The target is a DUF1798 domain-containing protein from Aeribacillus, and the sequence shown may be a single domain of it. The binding site is mostly helical, with aromatic and aliphatic side chains among charged and polar ones.

Target sequence: MDEEQVRKITEQLLQVIQKSAQRFERTKKEGLEYDFFAEIKPSVDKILPILDEWEIVAKKWINKYHPRYLHSQQIDTAKEHIENIVIQSFFQDTSKVRFKNIKESAEYTLRSMIREMEKK

Starting minibinder, 90 residues: SREEVKRQFKELYEEAKEKKDELQAKKEELEGSEGPEEKEKYEDARKGKEGAEWLIYLYEFISRTEPANVLRNLVRIFSGIMAMGRRALA

Backbone model:
Amino acid sequence: MDEEQVRKITEQLLQVIQKSAQRFERTKKEGLEYDFFAEIKPSVDKILPILDEWEIVAKKWINKYHPRYLHSQQIDTAKEHIENIVIQSFFQDTSKVRFKNIKESAEYTLRSMIREMEKK
Amino acid sequence: SREEVKRQFKELYEEAKEKKDELQAKKEELEGSEGPEEKEKYEDARKGKEGAEWLIYLYEFISRTEPANVLRNLVRIFSGIMAMGRRALA
């Protein structure tokens, strides 16, 4: 498994989070409703395989290098948070506080992954 | 009423599991049809099947992560999609 591949996907997921946060801002500000088949489903369907690949390669990296401050459970939690971030960004009724909390948690894990790989 | 919305979502999930394969079969039966009524029924079956698969994913995903404030929105969306599926199978 290539460290550059893990870093690239991790950085891609950080961009996904940022785009979802931008969408959530517009969703809240403008009260937008999105078409399921045209907007919601394609956005989520695109992310799910990326998250699945990231889970595999990130856990493989963790199992090989045993970083002190990054564990497999954090990968599971971040994956679930990113799924929620993307889904919930489409709904005006999503709590701003909850969205911020899961966003910051996921970003922390993704940045921790990058930092641990840079220590090598 | 949050409990009622949870019950409605579970009912949609059970319907999706029950009808997914039947909707796929109907979609395959109607694929390539040229008549306007058959084309509409094909689209209902396709959307119903795709929606059923997604609803199964969401229900099982939400069960792990606790429902968000958006459950009422999801029930509204999937009630419409499963109605398409029911029309296709009628």

The binder meets the site with its second and third helices. Each round makes one mutation in the incumbent, the best binder so far. All structures and binding effects here are computed predictions, not experimental findings.

## Round 1: Lys47

We begin with tyrosine in place of Lys47, a helix 2 residue that rests against target Phe37. This variant is predicted to bind far more loosely than the starting design. It has no reliable docked arrangement, so its contacts cannot tell us whether the added ring or the lost charge is responsible.

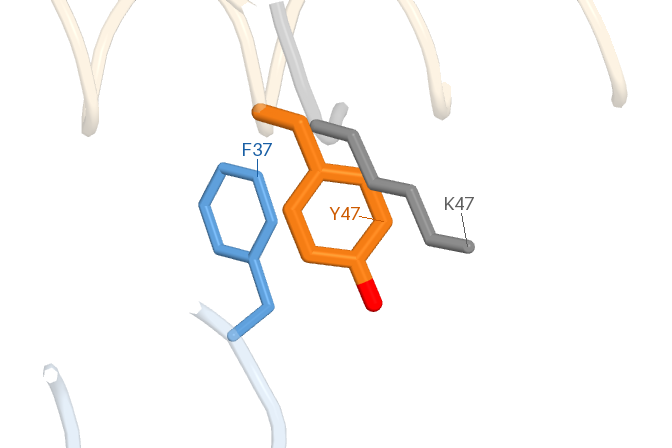
Tyrosine in place of Lys47 near target Phe37, with the old side chain gray, the new one orange and the target blue. Here and below, any dashes link polar atoms that lie close in one sampled model; the text goes by what most predictions agree on, which may be fewer bonds.

## Round 2: Trp54

Next comes leucine in place of Trp54, which reaches from helix 2 to target Phe36, Lys41 and Val44 and hydrogen-bonds to Asp45. The prediction classes the mutation as affinity-reducing. Leucine keeps the packing partners but has no side-chain donor for Asp45, and binder Phe61 loses target Glu80, Glu83 and Asn84. Although contacts form elsewhere, the broad indole and its hydrogen bond probably seat the helix better.

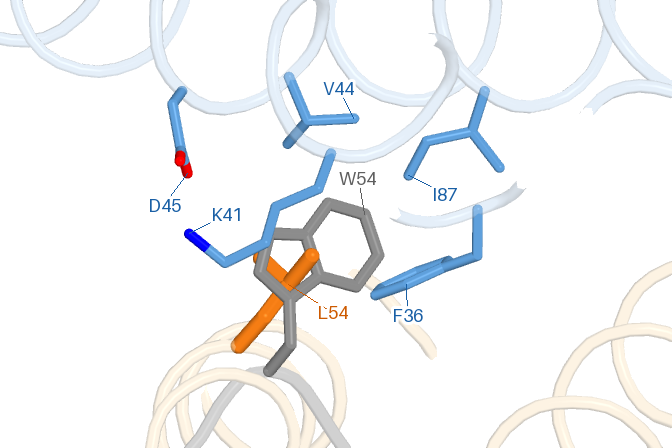
Leucine in place of Trp54, with target Phe36, Lys41, Val44, Asp45 and Ile87.

## Round 3: Tyr57

Phenylalanine in place of Tyr57 removes the hydroxyl from a helix 2 ring that touches target Leu48. With this mutation present, the binder's hold is predicted to loosen. The ring still meets Leu48, but binder Phe61 parts from target Glu80, Asn84 and Ile87. The hydroxyl may therefore help position the helix.

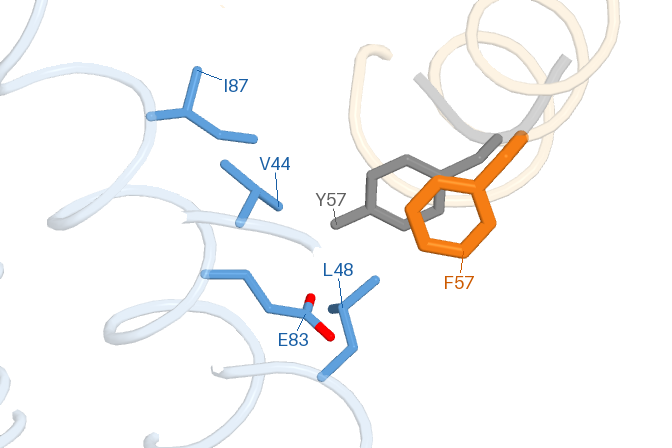
Phenylalanine in place of Tyr57, with target Val44, Leu48, Glu83 and Ile87.

## Round 4: Arg64

Lysine in place of Arg64 alters a helix 2 residue that forms a salt bridge with target Glu80. Given this mutation, the variant is expected to roughly equal the incumbent in binding, and it is not adopted. Lysine only grazes Glu80, which suggests that a close salt bridge is dispensable, at least while the positive charge remains.

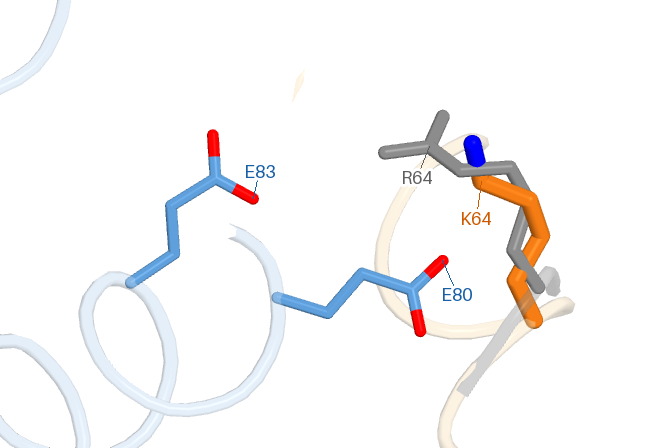
Lysine in place of Arg64, with target Glu80 and Glu83.

## Round 5: Lys47

Methionine in place of Lys47 revisits the contact with target Phe37. In the model, this strongly disfavors complex formation. Methionine still lies against Phe37, so the contacts do not explain the loss. Since tyrosine and methionine are both uncharged, lysine's charge may be what matters.

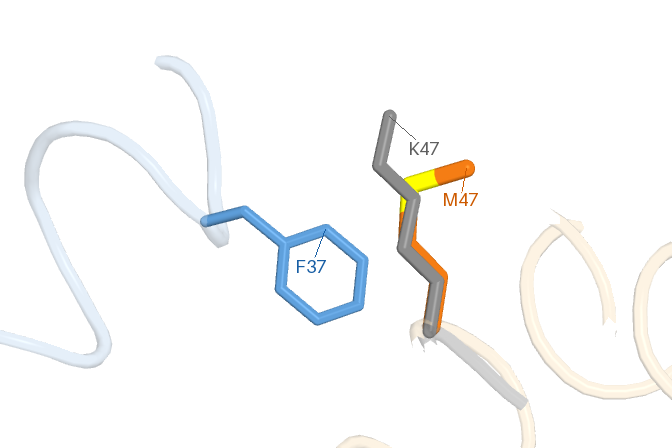
Methionine in place of Lys47, beside target Phe37.

## Round 6: Gly51

Methionine in place of Gly51 adds a side chain where helix 2 just brushes target Phe37. The variant is predicted to bind much more loosely. Methionine gains no firmer contact with Phe37, and binder Phe61 loses target Glu80. There may be too little room here for a long side chain.

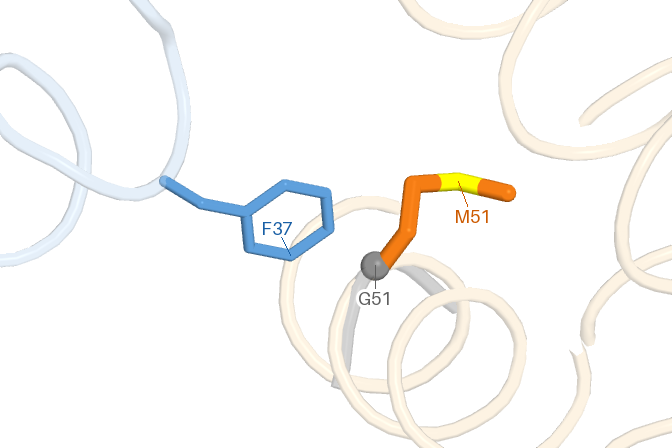
Methionine in place of Gly51, beside target Phe37.

## Round 7: Thr65

Serine in place of Thr65 takes a methyl group from a helix 2 residue lying against target Glu80. The computed effect is affinity-reducing. Serine leaves Glu80 and only skims target Arg98. The binder gains contacts with target Gln88 and Arg98, while its Phe61 loses target Glu80, Glu83 and Asn84. Threonine's branch plausibly helps keep this end of the helix in position.

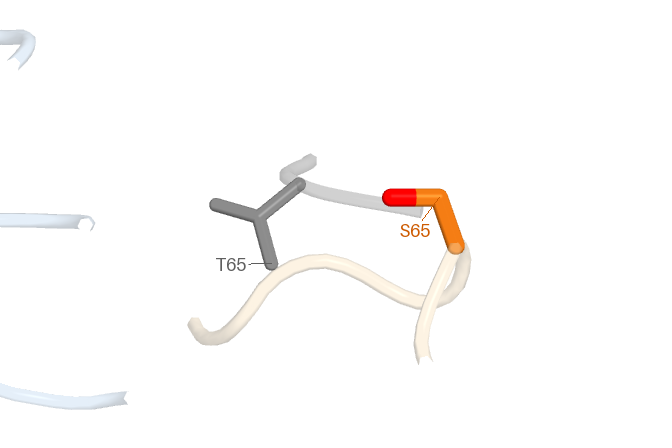
Serine in place of Thr65, with the old binder laid onto the new pose and no target residue near enough to draw.

## Round 8: Ala68

Tryptophan in place of Ala68 enlarges a helix 3 residue in faint contact with target Gln88 and Arg98. With it present, the binder's hold is expected to stay about the same. The indole finds no stable partner on the target and probably faces solvent. The starting design remains the incumbent.

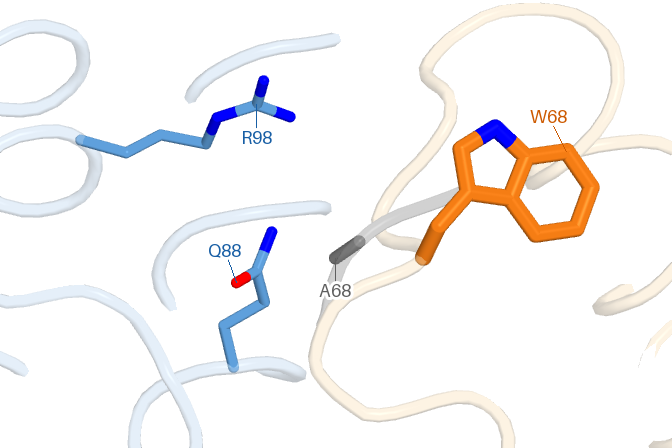
Tryptophan in place of Ala68, with target Gln88 and Arg98.

## Round 9: Leu74

Phenylalanine in place of Leu74 changes a helix 3 residue that leans on target Phe91. Given this mutation, the variant is expected to surpass the incumbent in binding, and it is carried forward. The ring reaches target Ile87 as well as Phe91, and binder Trp54 also gains Ile87. A better fit to this hydrophobic patch is plausible, though one comparison cannot show that a ring is required.

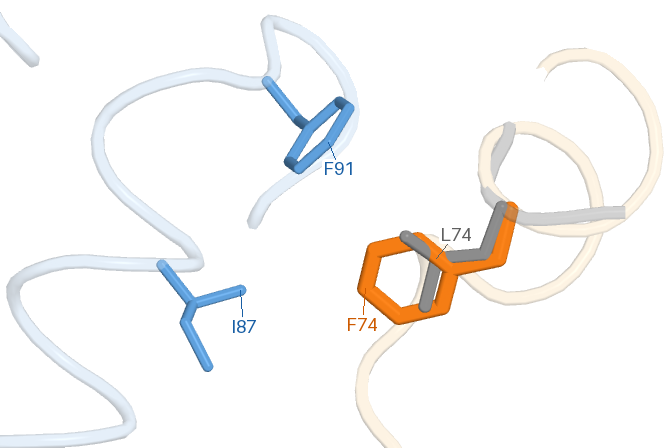
Phenylalanine in place of Leu74, with target Ile87 and Phe91.

## Round 10: Phe74

Valine in place of Phe74 shrinks the side chain that now spans target Ile87 and Phe91. The model suggests that complex formation is essentially unaffected, and phenylalanine stays. Valine keeps only Phe91, but binder Tyr57 and Leu58 take up contact with Ile87. Repacking by neighbors may thus compensate for a smaller residue.

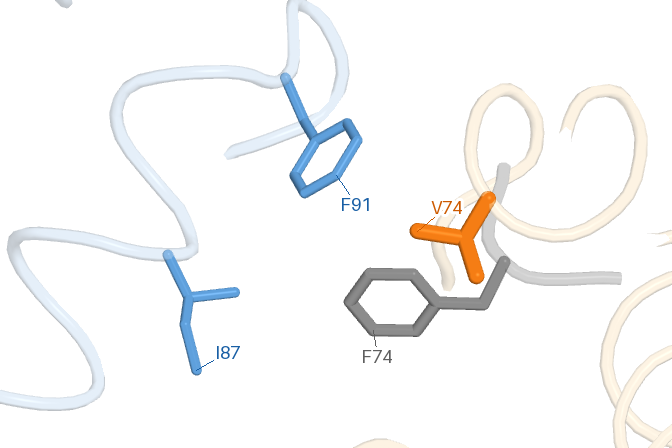
Valine in place of Phe74, with target Ile87 and Phe91.

## Round 11: Ile81

Leucine in place of Ile81 moves the branch point of a helix 3 side chain touching target Phe36 and Phe37. Predicted binding is far looser. Leucine meets both rings too, so the contacts offer no clear cause. The two residues are isomers, which points to shape as the likely difference.

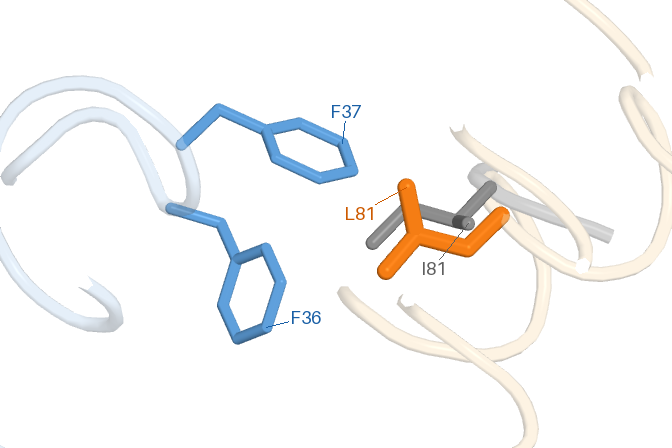
Leucine in place of Ile81, with target Phe36 and Phe37.

## Round 12: Phe61

Glycine in place of Phe61 removes a helix 2 ring that, in the incumbent, covers target Glu83, Asn84 and Ile87. The prediction classes this as strongly affinity-reducing, and no dependable complex emerges. Glycine gives up buried surface and tends to destabilize helices, and either effect could contribute.

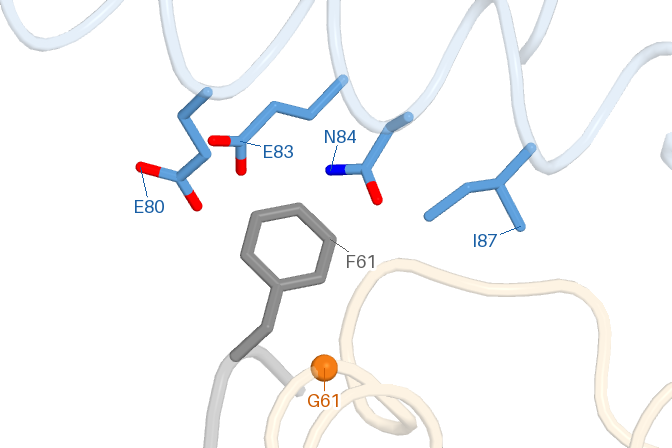
Glycine in place of Phe61, with target Glu80, Glu83, Asn84 and Ile87.

## Round 13: Glu50

Phenylalanine in place of Glu50 replaces a helix 2 acid in marginal contact with target Phe37 and Lys41. With the ring present, the binder's hold is predicted to loosen sharply. The variant cannot be placed on the target with confidence. Possibly the ring crowds the site, or the attraction between glutamate and Lys41 is missed.

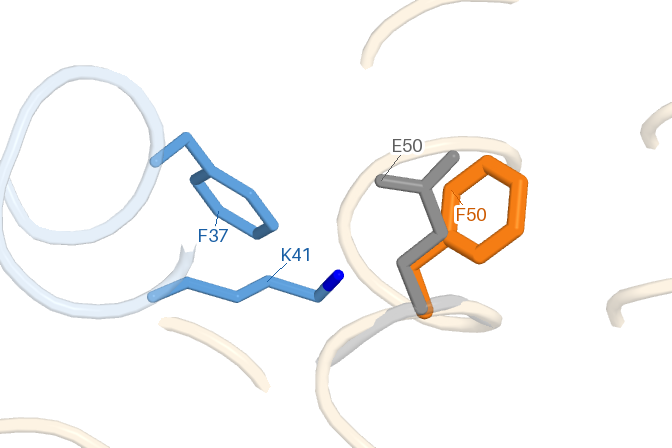
Phenylalanine in place of Glu50, with target Phe37 and Lys41.

## Round 14: Ile77

Leucine in place of Ile77 reshapes a helix 3 residue that contacts target Phe36 and Phe91. Given this mutation, the variant is expected to fall far short of the incumbent in binding. Leucine retains Phe36 but loses Phe91, and binder Phe61 loses target Asn84 and Ile87. Isoleucine's shape appears better suited to bridging the two target rings.

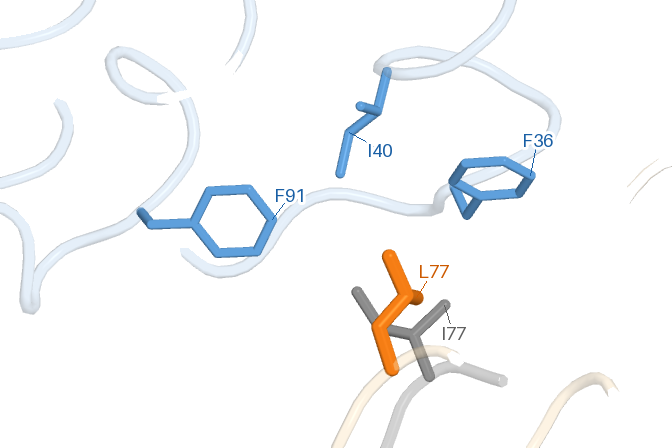
Leucine in place of Ile77, with target Phe36, Ile40 and Phe91.

## Round 15: Leu58

Arginine in place of Leu58 puts a charge at a helix 2 position that scarcely reaches target Ile87. In the model, this favors complex formation, and the variant becomes the incumbent. Arginine lies against target Leu48 and forms a salt bridge with Glu83, while binder Glu50 gains a salt bridge with target Lys41. A long aliphatic stem with a charged tip probably suits this mixed surface, outweighing a few contacts lost elsewhere.

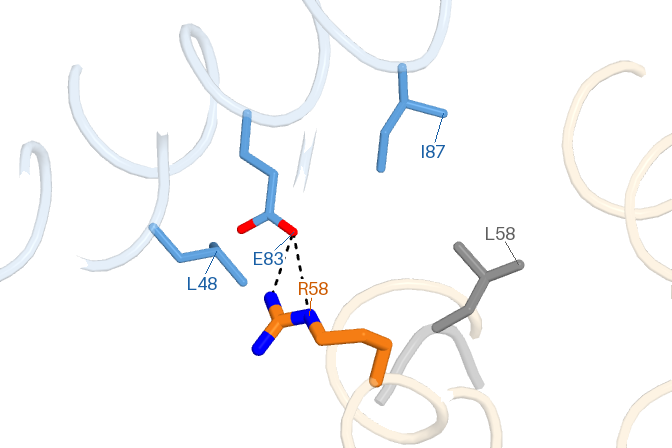
Arginine in place of Leu58, with target Leu48, Glu83 and Ile87.

## Round 16: Pro67

Serine in place of Pro67 alters the loop between helices 2 and 3, where proline sits against target Gln88 and Arg98. The variant is predicted to bind more loosely. Serine merely grazes Arg98, and the binder loses its salt bridge to target Glu80 and hydrogen bonds to target Asn84. Proline's rigidity may keep the neighboring polar groups aligned.

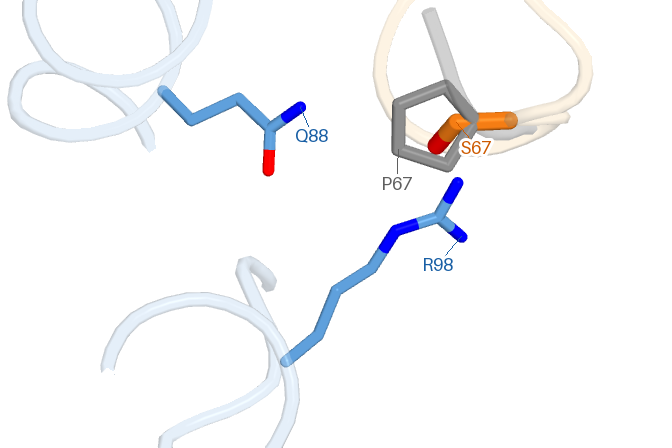
Serine in place of Pro67, with target Gln88 and Arg98.

## Round 17: Val70

Serine in place of Val70 introduces a hydroxyl where helix 3 meets target Gln88 and Phe91. The computed effect is roughly affinity-neutral, and valine is retained. Serine still touches Phe91, while binder Asn69 trades its hydrogen bonds with target Asp93 and Thr94 for one to the Asp93 backbone. This region seems able to adjust.

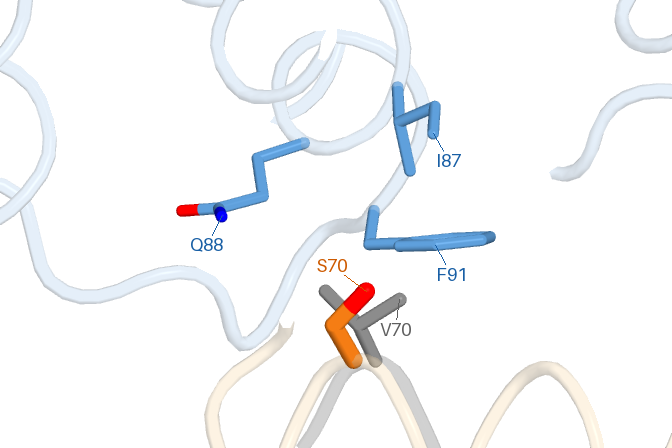
Serine in place of Val70, with target Ile87, Gln88 and Phe91.

## Round 18: Phe74

Isoleucine in place of Phe74 removes a ring that now touches target Phe36, Ile87 and Phe91. With isoleucine present, the binder's hold is expected to change little, and the incumbent stands. Like valine, isoleucine contacts only Phe91, so the ring's wider reach appears unnecessary. The contacts leave leucine's poorer showing unexplained.

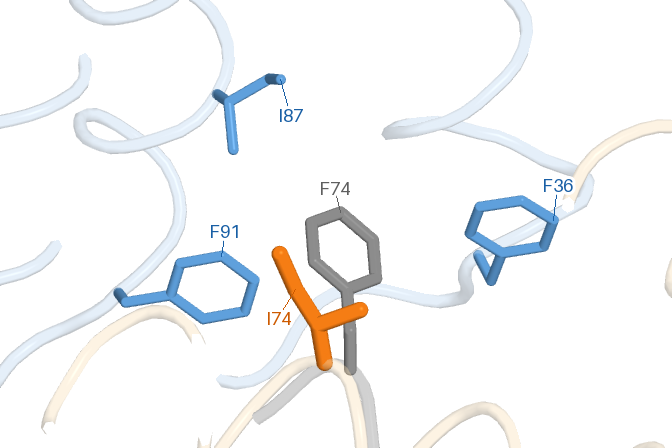
Isoleucine in place of Phe74, with target Phe36, Ile87 and Phe91.

## Round 19: Asn69

Threonine in place of Asn69 changes a helix 3 residue that hydrogen-bonds to target Asp93 and Thr94. The mutation is predicted to leave complex formation largely unaffected and is not kept. Threonine touches Asp93 but makes neither bond. Such bonds may add little where water can compete for the same groups.

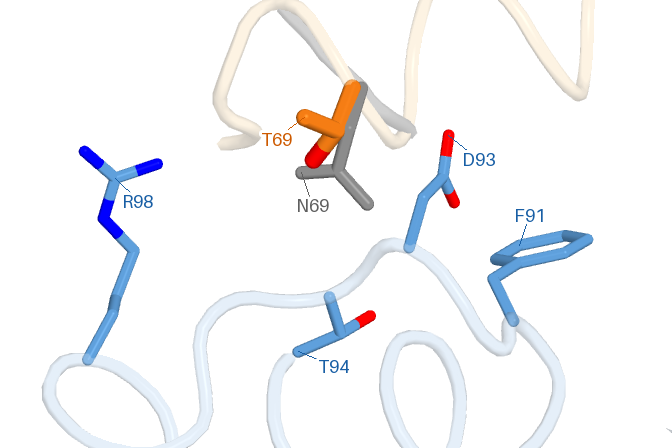
Threonine in place of Asn69, with target Phe91, Asp93, Thr94 and Arg98.

## What the predictions favor

The best design carries arginine in place of Leu58 and phenylalanine in place of Leu74. It is predicted to bind far better than the starting design, and its interface is modelled with confidence.

Final sequence: SREEVKRQFKELYEEAKEKKDELQAKKEELEGSEGPEEKEKYEDARKGKEGAEWLIYRYEFISRTEPANVLRNFVRIFSGIMAMGRRALA

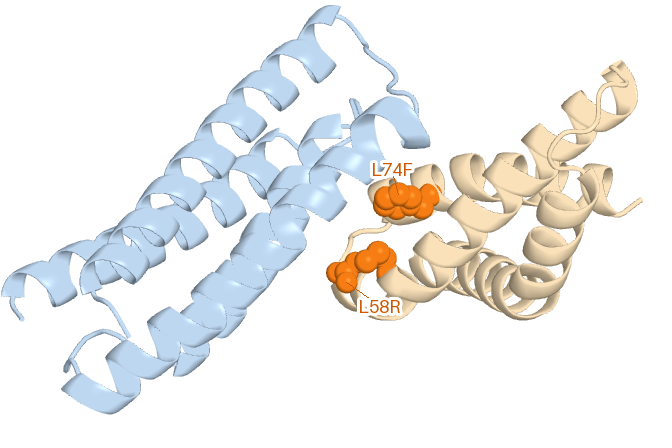
The whole final complex, with the target pale blue, the binder pale orange and the mutated side chains, Arg58 and Phe74, as orange spheres.

On helix 3, the predictions favor closely fitted hydrophobic side chains against target Phe36, Phe37 and Phe91. Binder positions 77 and 81 prefer isoleucine even to leucine, whereas position 74 accepts phenylalanine, valine or isoleucine.

On helix 2, they favor side chains that combine packing with a polar group: Lys47 against target Phe37, Glu50 paired with target Lys41, Trp54 bonded to target Asp45, Tyr57 on target Leu48 and Arg58 paired with target Glu83. Binder Phe61 supplies aromatic surface, and Thr65 and Pro67 appear to steady the helix end and loop. Binder positions 64, 68, 69 and 70 tolerate the mutations tried.

The binder changes to avoid, by these predictions, are uncharged replacements for Lys47, bulky hydrophobic residues at 50 or 51, leucine at 74, 77 or 81, and trimming the side chains at 54, 57, 61, 65 or 67.